The target is odorant-binding protein 10 from Aedes aegypti, whose residues appear without a prefix: ADDLSKIPEIKGYELHCIEASGITESSAKKLRNGDDIASPDQSIKCYVQCFFSKLRLMNEKGVVQKDKVLSLLGKLMEEDKAKKLAEKCDLRRTNPCDTAYAMYDCYRQNKAKLL

The starting antibody Fv, with heavy (H:) and light (L:) chains each numbered sequentially: VH: QVQLVQSGAEVKKPGASVKVSCKASGYTFTRYFMNWVRQAPRQGLEWMGMIYPGDDYIRYAQKFKDRVTMTRDTSTSTVYMELSSLRSEDTAVYYCARDGTVGGILIPFDYWGQGTLVTVSS VL: DIVMTQTPLSLSVTPGQPASISCRSSESDDYFPVDDQLYWYLHKPGQPPQLLIYLVSNRFSGVPDRFSGSGSGTDFTLKISRVEAEDVGVYYCMQAVFFPITFGGGTKVEIK

Modelled complex:
Amino acid sequence: ADDLSKIPEIKGYELHCIEASGITESSAKKLRNGDDIASPDQSIKCYVQCFFSKLRLMNEKGVVQKDKVLSLLGKLMEEDKAKKLAEKCDLRRTNPCDTAYAMYDCYRQNKAKLL
Amino acid sequence: QVQLVQSGAEVKKPGASVKVSCKASGYTFTRYFMNWVRQAPRQGLEWMGMIYPGDDYIRYAQKFKDRVTMTRDTSTSTVYMELSSLRSEDTAVYYCARDGTVGGILIPFDYWGQGTLVTVSS
Amino acid sequence: DIVMTQTPLSLSVTPGQPASISCRSSESDDYFPVDDQLYWYLHKPGQPPQLLIYLVSNRFSGVPDRFSGSGSGTDFTLKISRVEAEDVGVYYCMQAVFFPITFGGGTKVEIK
């Protein structure tokens, strides 16, 4: 695939994770579009964690899967750029939701859409 | 229990437009994708696009994107497909088909409407 | 676009005998493989299409156990262990891995 928008099951992940996290569809659209969210609450962060888990970027224990991150980024950009960006955005926080959102925001700021 | 009921057969001239309706019942209309799939005589099945009635998400197959418009009316649980600039090769049976779920996994086209024959002739 | 190629184009089967239908995708993806999103539908005369098999090998509700699906990579198979008169129709495989969603060309199954 050339990007995630061409993958039918991605929309299914979005719908599932809206239900699981309780965020609004408007918030999910902002995340998909890469819009800046000034003060994301915990439910938004956990939506991102849910989505990353569906993509297999995080496992069931909330641990980041670096090989999967590199594989997915390799579908979106050149390999050397993917490696550099994956290292730059390999951020850790105290829990999986905060970790997921930190990573998402890092990728977003670097114009890489993982949603 | 899931039911998709489509509008009746239509006969059109080349250059005209047709609007086919699909009324859904037996499930929460706004929580499931609705697709349009057509079959020309002696041809296979061809996906035309999808709409998520719960928001503004719509996706058209590239082949049709300049001629197809999909809309919905949540108050009547109805989706519509309008195909413009009709040609004789648009003669087909047009189906609506929803995506369902099994165990939280999206399953394409689990239930289909009865089909609407659109005939385009001069 | 992913092209789904079915063989044979038609089958004429003696009642009670097995039938096998092949479906091959023009490509697969390491991250989003066709194995995750391969489906089979039956279009009986006078009826709309109906879902038979989802996710390669899972029978949809109400589908008799004489239908089975298998495959991986780009090669998939639908088998009918004992064909019955009610199984007449055109069988389609379908992929939902990448837009546009595409169907195979169809395999017509008839009774001899």

All structures here are predicted by computer, and each outcome is calculated from the modelled interface rather than measured.

## Variant 1: H:D55->E, L:Y31->L and L:F98->G

H:D55, in CDR-H2, sits near the like-charged E25. L:Y31, in CDR-L1, lies against R56, K68, S71 and L72, hydrogen bonds to the backbone of L55, and bonds to R56 through its own backbone. L:F98, in CDR-L3, rests on I7. Scored against the starting design, the variant with all three mutations is predicted to bind far worse.

The antibody can no longer be placed reliably on the target, so there are no new contacts to read. Losing two aromatic rings is a plausible cause, but no single mutation can be blamed. The starting design remains the incumbent, meaning the best so far.

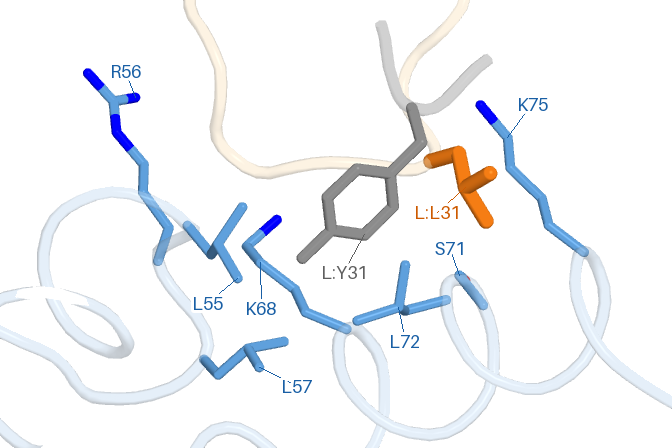
L:Y31->L beside L55, R56, L57, K68, S71, L72 and K75, with the old side chain gray, the new one orange and target residues blue. Throughout, dashed lines are the polar contacts of just the one model drawn; the text goes by what most predictions agree on, which may be fewer bonds.

## Variant 2: H:T101->L

H:T101, in CDR-H3, has no consistent contact with the target. Introduced into this binder, H:T101->L is a roughly neutral change for predicted binding.

The leucine reaches L15 and the antibody shifts position. H:D55 trades its proximity to E25 for a salt bridge with R32, but the L:D29 salt bridge to K75 and the L:Y31 hydrogen bond to L55 disappear. Gains and losses may cancel, and the incumbent stays.

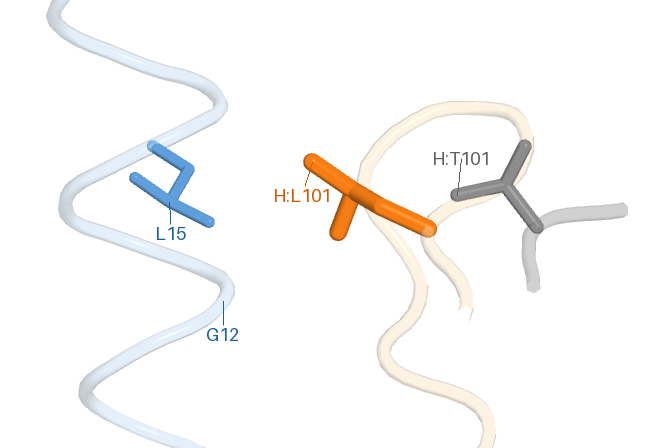
H:T101->L with target residues G12 and L15.

## Variant 3: L:Q37->R

L:Q37, in CDR-L1, only grazes E9. When it comes to L:Q37->R, modelled binding gets slightly better.

The arginine lies against E9 and forms a salt bridge with it, while H:D55 gains one with R32. A long, positive side chain is a natural partner for glutamate, which probably explains the small gain. This variant becomes the incumbent.

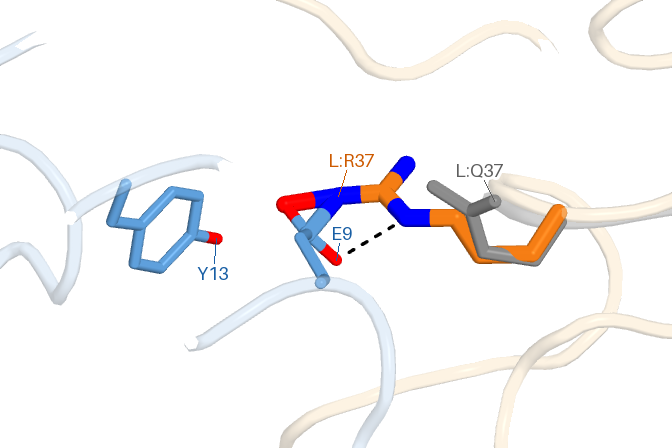
L:Q37->R with target residues E9 and Y13.

## Variant 4: H:Y52->W

In the incumbent, H:Y52 of CDR-H2 rests against K11 and L15 and hydrogen bonds to E25. The H:Y52->W change sharply decreases the binder's predicted affinity.

No dependable bound arrangement emerges. Tryptophan lacks the tyrosine hydroxyl, and its larger ring may not fit beside K11 and L15, though neither explanation can be checked. The tyrosine stays.

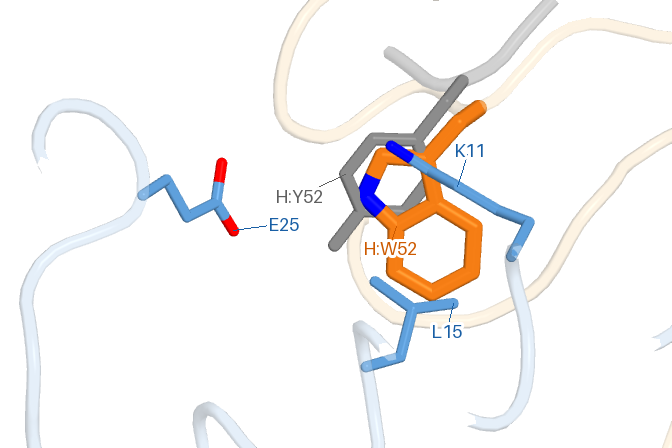
H:Y52->W with target residues K11, L15 and E25.

## Variant 5: L:A96->S

L:A96, in CDR-L3, makes glancing contact with P8. The L:A96->S variant is computed to be about as good a binder as the incumbent.

Serine meets P8 just as lightly, so its hydroxyl seems to add little. Elsewhere, H:R31 gains a salt bridge with E19 while H:D55 loses the one with R32. The mutation is not kept.

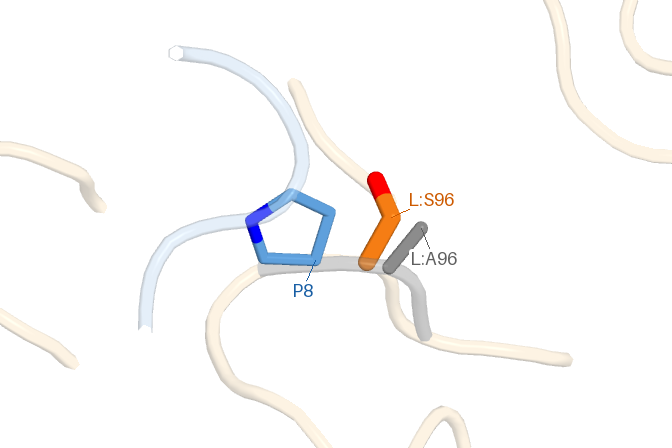
L:A96->S with target residue P8.

## Variant 6: L:Y31->F

L:Y31 currently lies against K68, S71, L72 and K75 and hydrogen bonds to the L55 backbone. Compared with the incumbent, L:Y31->F is predicted to enhance affinity.

The ring keeps its neighbours, adds close contact with L55 and L57, and the residue's backbone bonds to R56. L:D36 also gains a salt bridge with R56, although H:Y52, H:D55 and H:R59 lose polar links. Leucines and lysine stems make this a largely nonpolar patch, and the ring probably settles into it better without a hydroxyl. The mutation is carried forward.

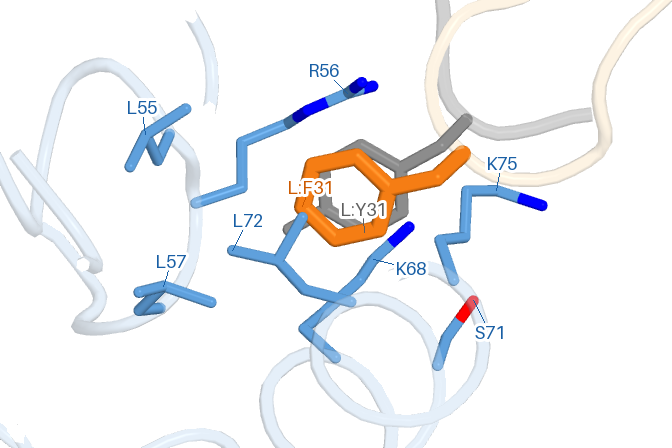
L:Y31->F with target residues L55, R56, L57, K68, S71, L72 and K75.

## Variant 7: H:F33->V, H:I105->V and H:L106->Y

H:F33, in CDR-H1, contacts K11 and L15. In CDR-H3, H:I105 has no lasting contact and H:L106 leans on E9. With all three mutations scored together against the incumbent, predicted binding is judged better.

H:Y106 covers P8 as well as E9, H:V33 only brushes K11 and L15, and H:V105 stays out of the interface. The links from H:Y52 to E25, H:D55 to R32 and H:R59 to the S5 backbone return, while the L:D36 salt bridge goes. Aromatic rings often sit well against proline, and the smaller valines might let the heavy chain reseat, but the contributions cannot be separated. All three join the incumbent.

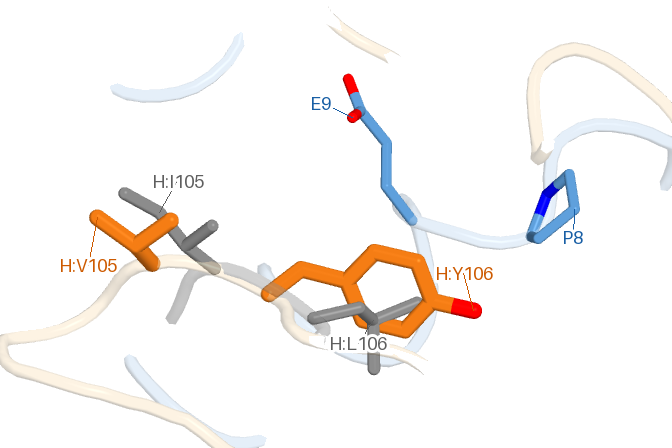
H:L106->Y and H:I105->V with target residues P8 and E9.

## Variant 8: L:F32->M

L:F32, in CDR-L1, nestles among L4, I7 and L55. Introduced here, L:F32->M is a setback for modelled binding.

Of those partners, methionine retains only I7. Its backbone bonds to K68, and the backbone of L:F31 switches from R56 to K68. A slim, flexible side chain probably cannot span this hydrophobic patch as the ring does. The incumbent keeps its phenylalanine.

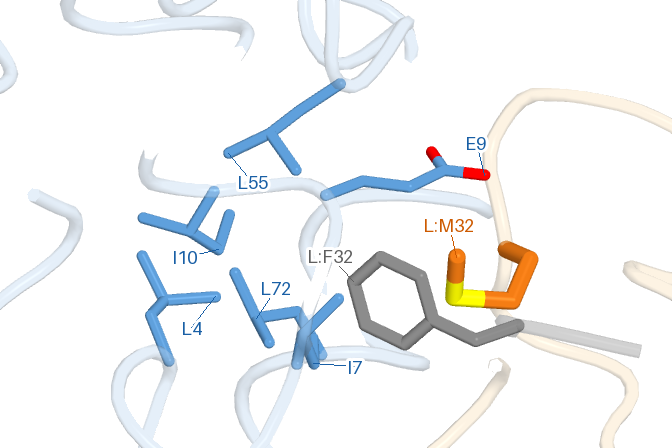
L:F32->M with target residues L4, I7, E9, I10, L55 and L72.

## Variant 9: L:R37->D

L:R37 lies against E9 and forms a salt bridge with it, but is also near the positive R56. With L:R37->D, predicted binding gets worse.

Aspartate puts a negative charge beside E9, and the L:D29 salt bridge to K75 is lost too. Together with variant 3, this suggests that complementing E9 matters more here than avoiding R56. The arginine stays.

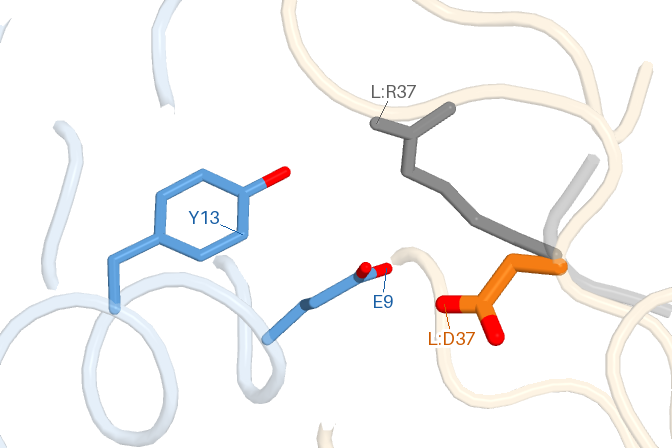
L:R37->D with target residues E9 and Y13.

## Variant 10: L:A96->S

L:A96 still only skims P8 in the current incumbent. In this background, L:A96->S does not appreciably alter computed affinity.

Serine now brushes E9 as well as P8, without a hydrogen bond to either. Similar results in two backgrounds suggest that either small residue suits this peripheral position. Alanine is retained.

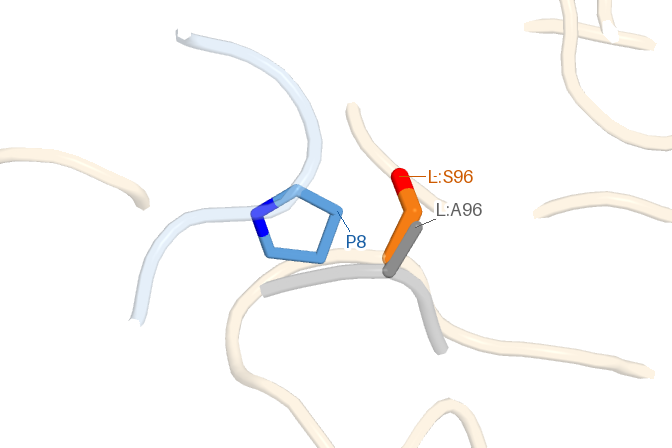
L:A96->S beside target residue P8.

## Variant 11: L:F31->D

L:F31 is surrounded by L55, L57, K68, S71, L72 and K75, with its backbone bonded to R56. The L:F31->D variant is predicted to be a far worse binder than the incumbent.

Aspartate touches only S71, to which it hydrogen bonds. The nearby lysines might seem to invite an acid, yet no salt bridge forms. As variant 6 suggested, this site appears to reward nonpolar bulk, and the incumbent is unchanged.

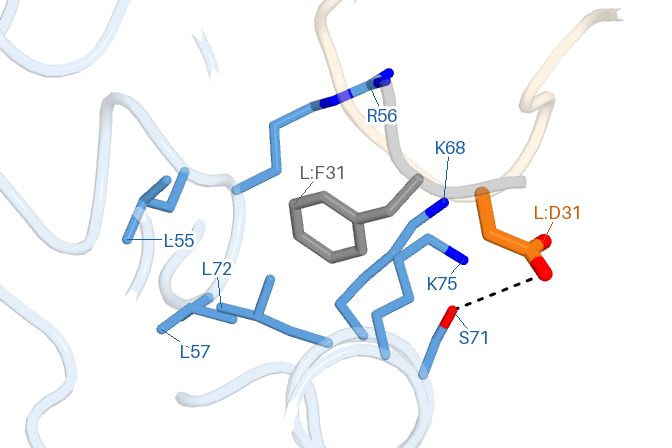
L:F31->D with target residues L55, R56, L57, K68, S71, L72 and K75.

## Variant 12: H:R31->Y

H:R31, in CDR-H1, pairs with E25 in the starting design but merely grazes L15 in the incumbent. H:R31->Y is predicted to reduce affinity greatly.

Tyrosine makes only faint contact with L15 and E25, while L:F31 loses S71 and L:F32 loses L4. These modest changes do not explain so large a drop. Removing a positive charge near E19 and E25 may contribute. The mutation is dropped.

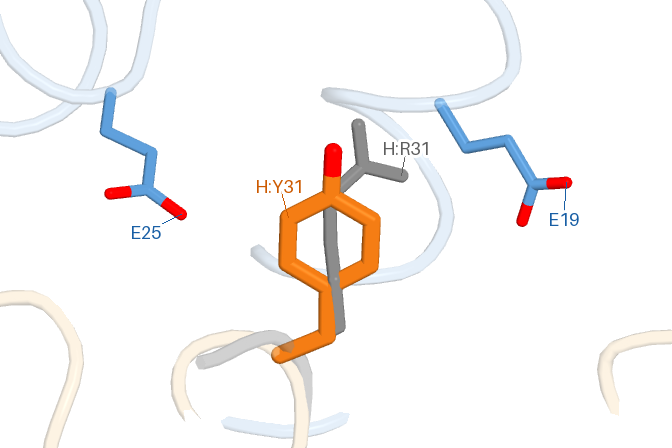
H:R31->Y with target residues E19 and E25.

## Variant 13: H:G104->W

H:G104, in CDR-H3, hydrogen bonds to K54 through its backbone. Scored against the incumbent, H:G104->W gives roughly equivalent predicted binding.

Tryptophan preserves that bond and adds contact with H16. There seems to be room for a large side chain, but the extra contact brings no clear benefit, so glycine stays.

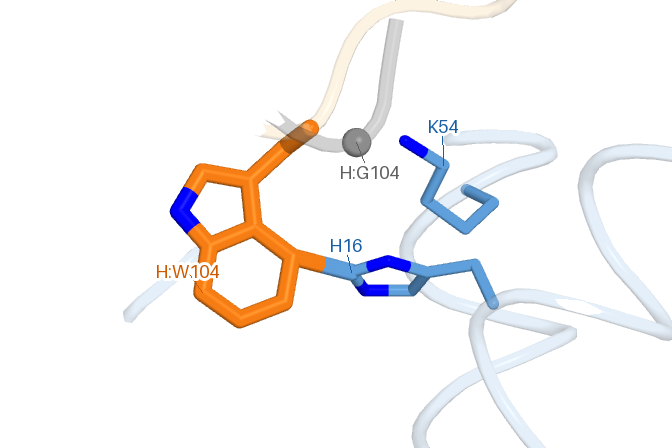
H:G104->W with target residues H16 and K54.

## Variant 14: H:Y32->R

H:Y32, in CDR-H1, has no persistent partner on the target. In this binder, H:Y32->R is an essentially neutral change for modelled binding.

Arginine finds no partner either, probably because the position is too far from the target for its charge to matter much. The incumbent stands.

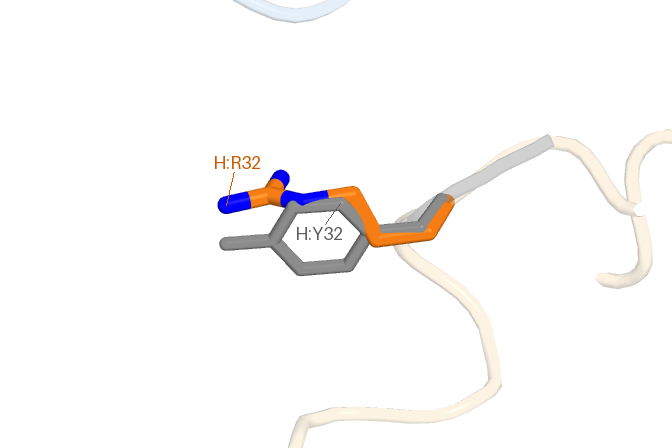
H:Y32->R, with no target residue near enough to be drawn.

## Variant 15: H:T101->L

H:T101 still makes no regular contact, but the incumbent has acquired five mutations since this substitution was tried in variant 2. This time, with H:T101->L, predicted binding gets better.

Leucine lies against G12, L15 and H16, with no contacts lost elsewhere. Since G12 has no side chain, it likely leaves a hollow on the helix that leucine can fill. Earlier, the same mutation reached only L15 and shifted the antibody, so its value apparently depends on how the surrounding loops are seated. It is kept.

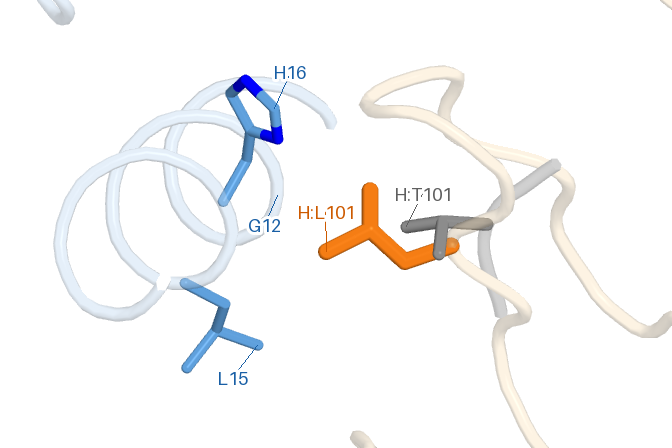
H:T101->L with target residues G12, L15 and H16.

## The resulting design

Variant 15 is the best overall, carrying H:F33->V, H:T101->L, H:I105->V, H:L106->Y, L:Y31->F and L:Q37->R. It is predicted to bind far better than the starting design, and its interface is modelled with confidence.

Its sequence: VH: QVQLVQSGAEVKKPGASVKVSCKASGYTFTRYVMNWVRQAPRQGLEWMGMIYPGDDYIRYAQKFKDRVTMTRDTSTSTVYMELSSLRSEDTAVYYCARDGLVGGVYIPFDYWGQGTLVTVSS VL: DIVMTQTPLSLSVTPGQPASISCRSSESDDFFPVDDRLYWYLHKPGQPPQLLIYLVSNRFSGVPDRFSGSGSGTDFTLKISRVEAEDVGVYYCMQAVFFPITFGGGTKVEIK

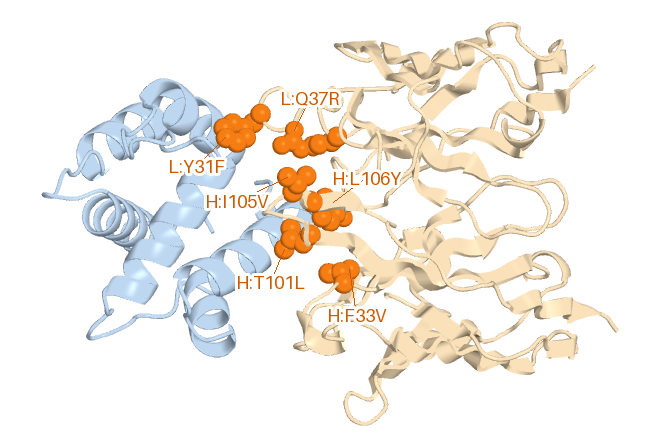
The whole final complex, with the target pale blue, the binder pale orange and side chains that differ from the start as orange spheres.

## What this target wants

On the light chain, the predictions favor aromatic rings against the target's nonpolar surfaces. Phenylalanine is the best residue tried at L:31, among L55, L57, L72 and the nearby lysine stems, and it beats methionine at L:32, against L4, I7, I10 and L55. L:F98 and L:F99 cover the stretch from K6 to P8, though neither is tested alone. A positive side chain is modestly favored at L:37 to pair with E9, and L:D29 supplies a salt bridge to K75.

On the heavy chain, they favor tyrosine at H:52, where it meets K11, L15 and E25, supported by polar contacts from H:D55 and H:R59. Leucine at H:101 helps against G12, L15 and H16, but only in the later background. H:Y106 over P8 and E9 is favored as part of a set with H:V33 and H:V105.

The predictions argue against an acid at L:31 or L:37, tryptophan at H:52, and tyrosine in place of H:R31, even though that arginine makes little direct contact. They show little to gain from the mutations tried at L:96, H:32 and H:104.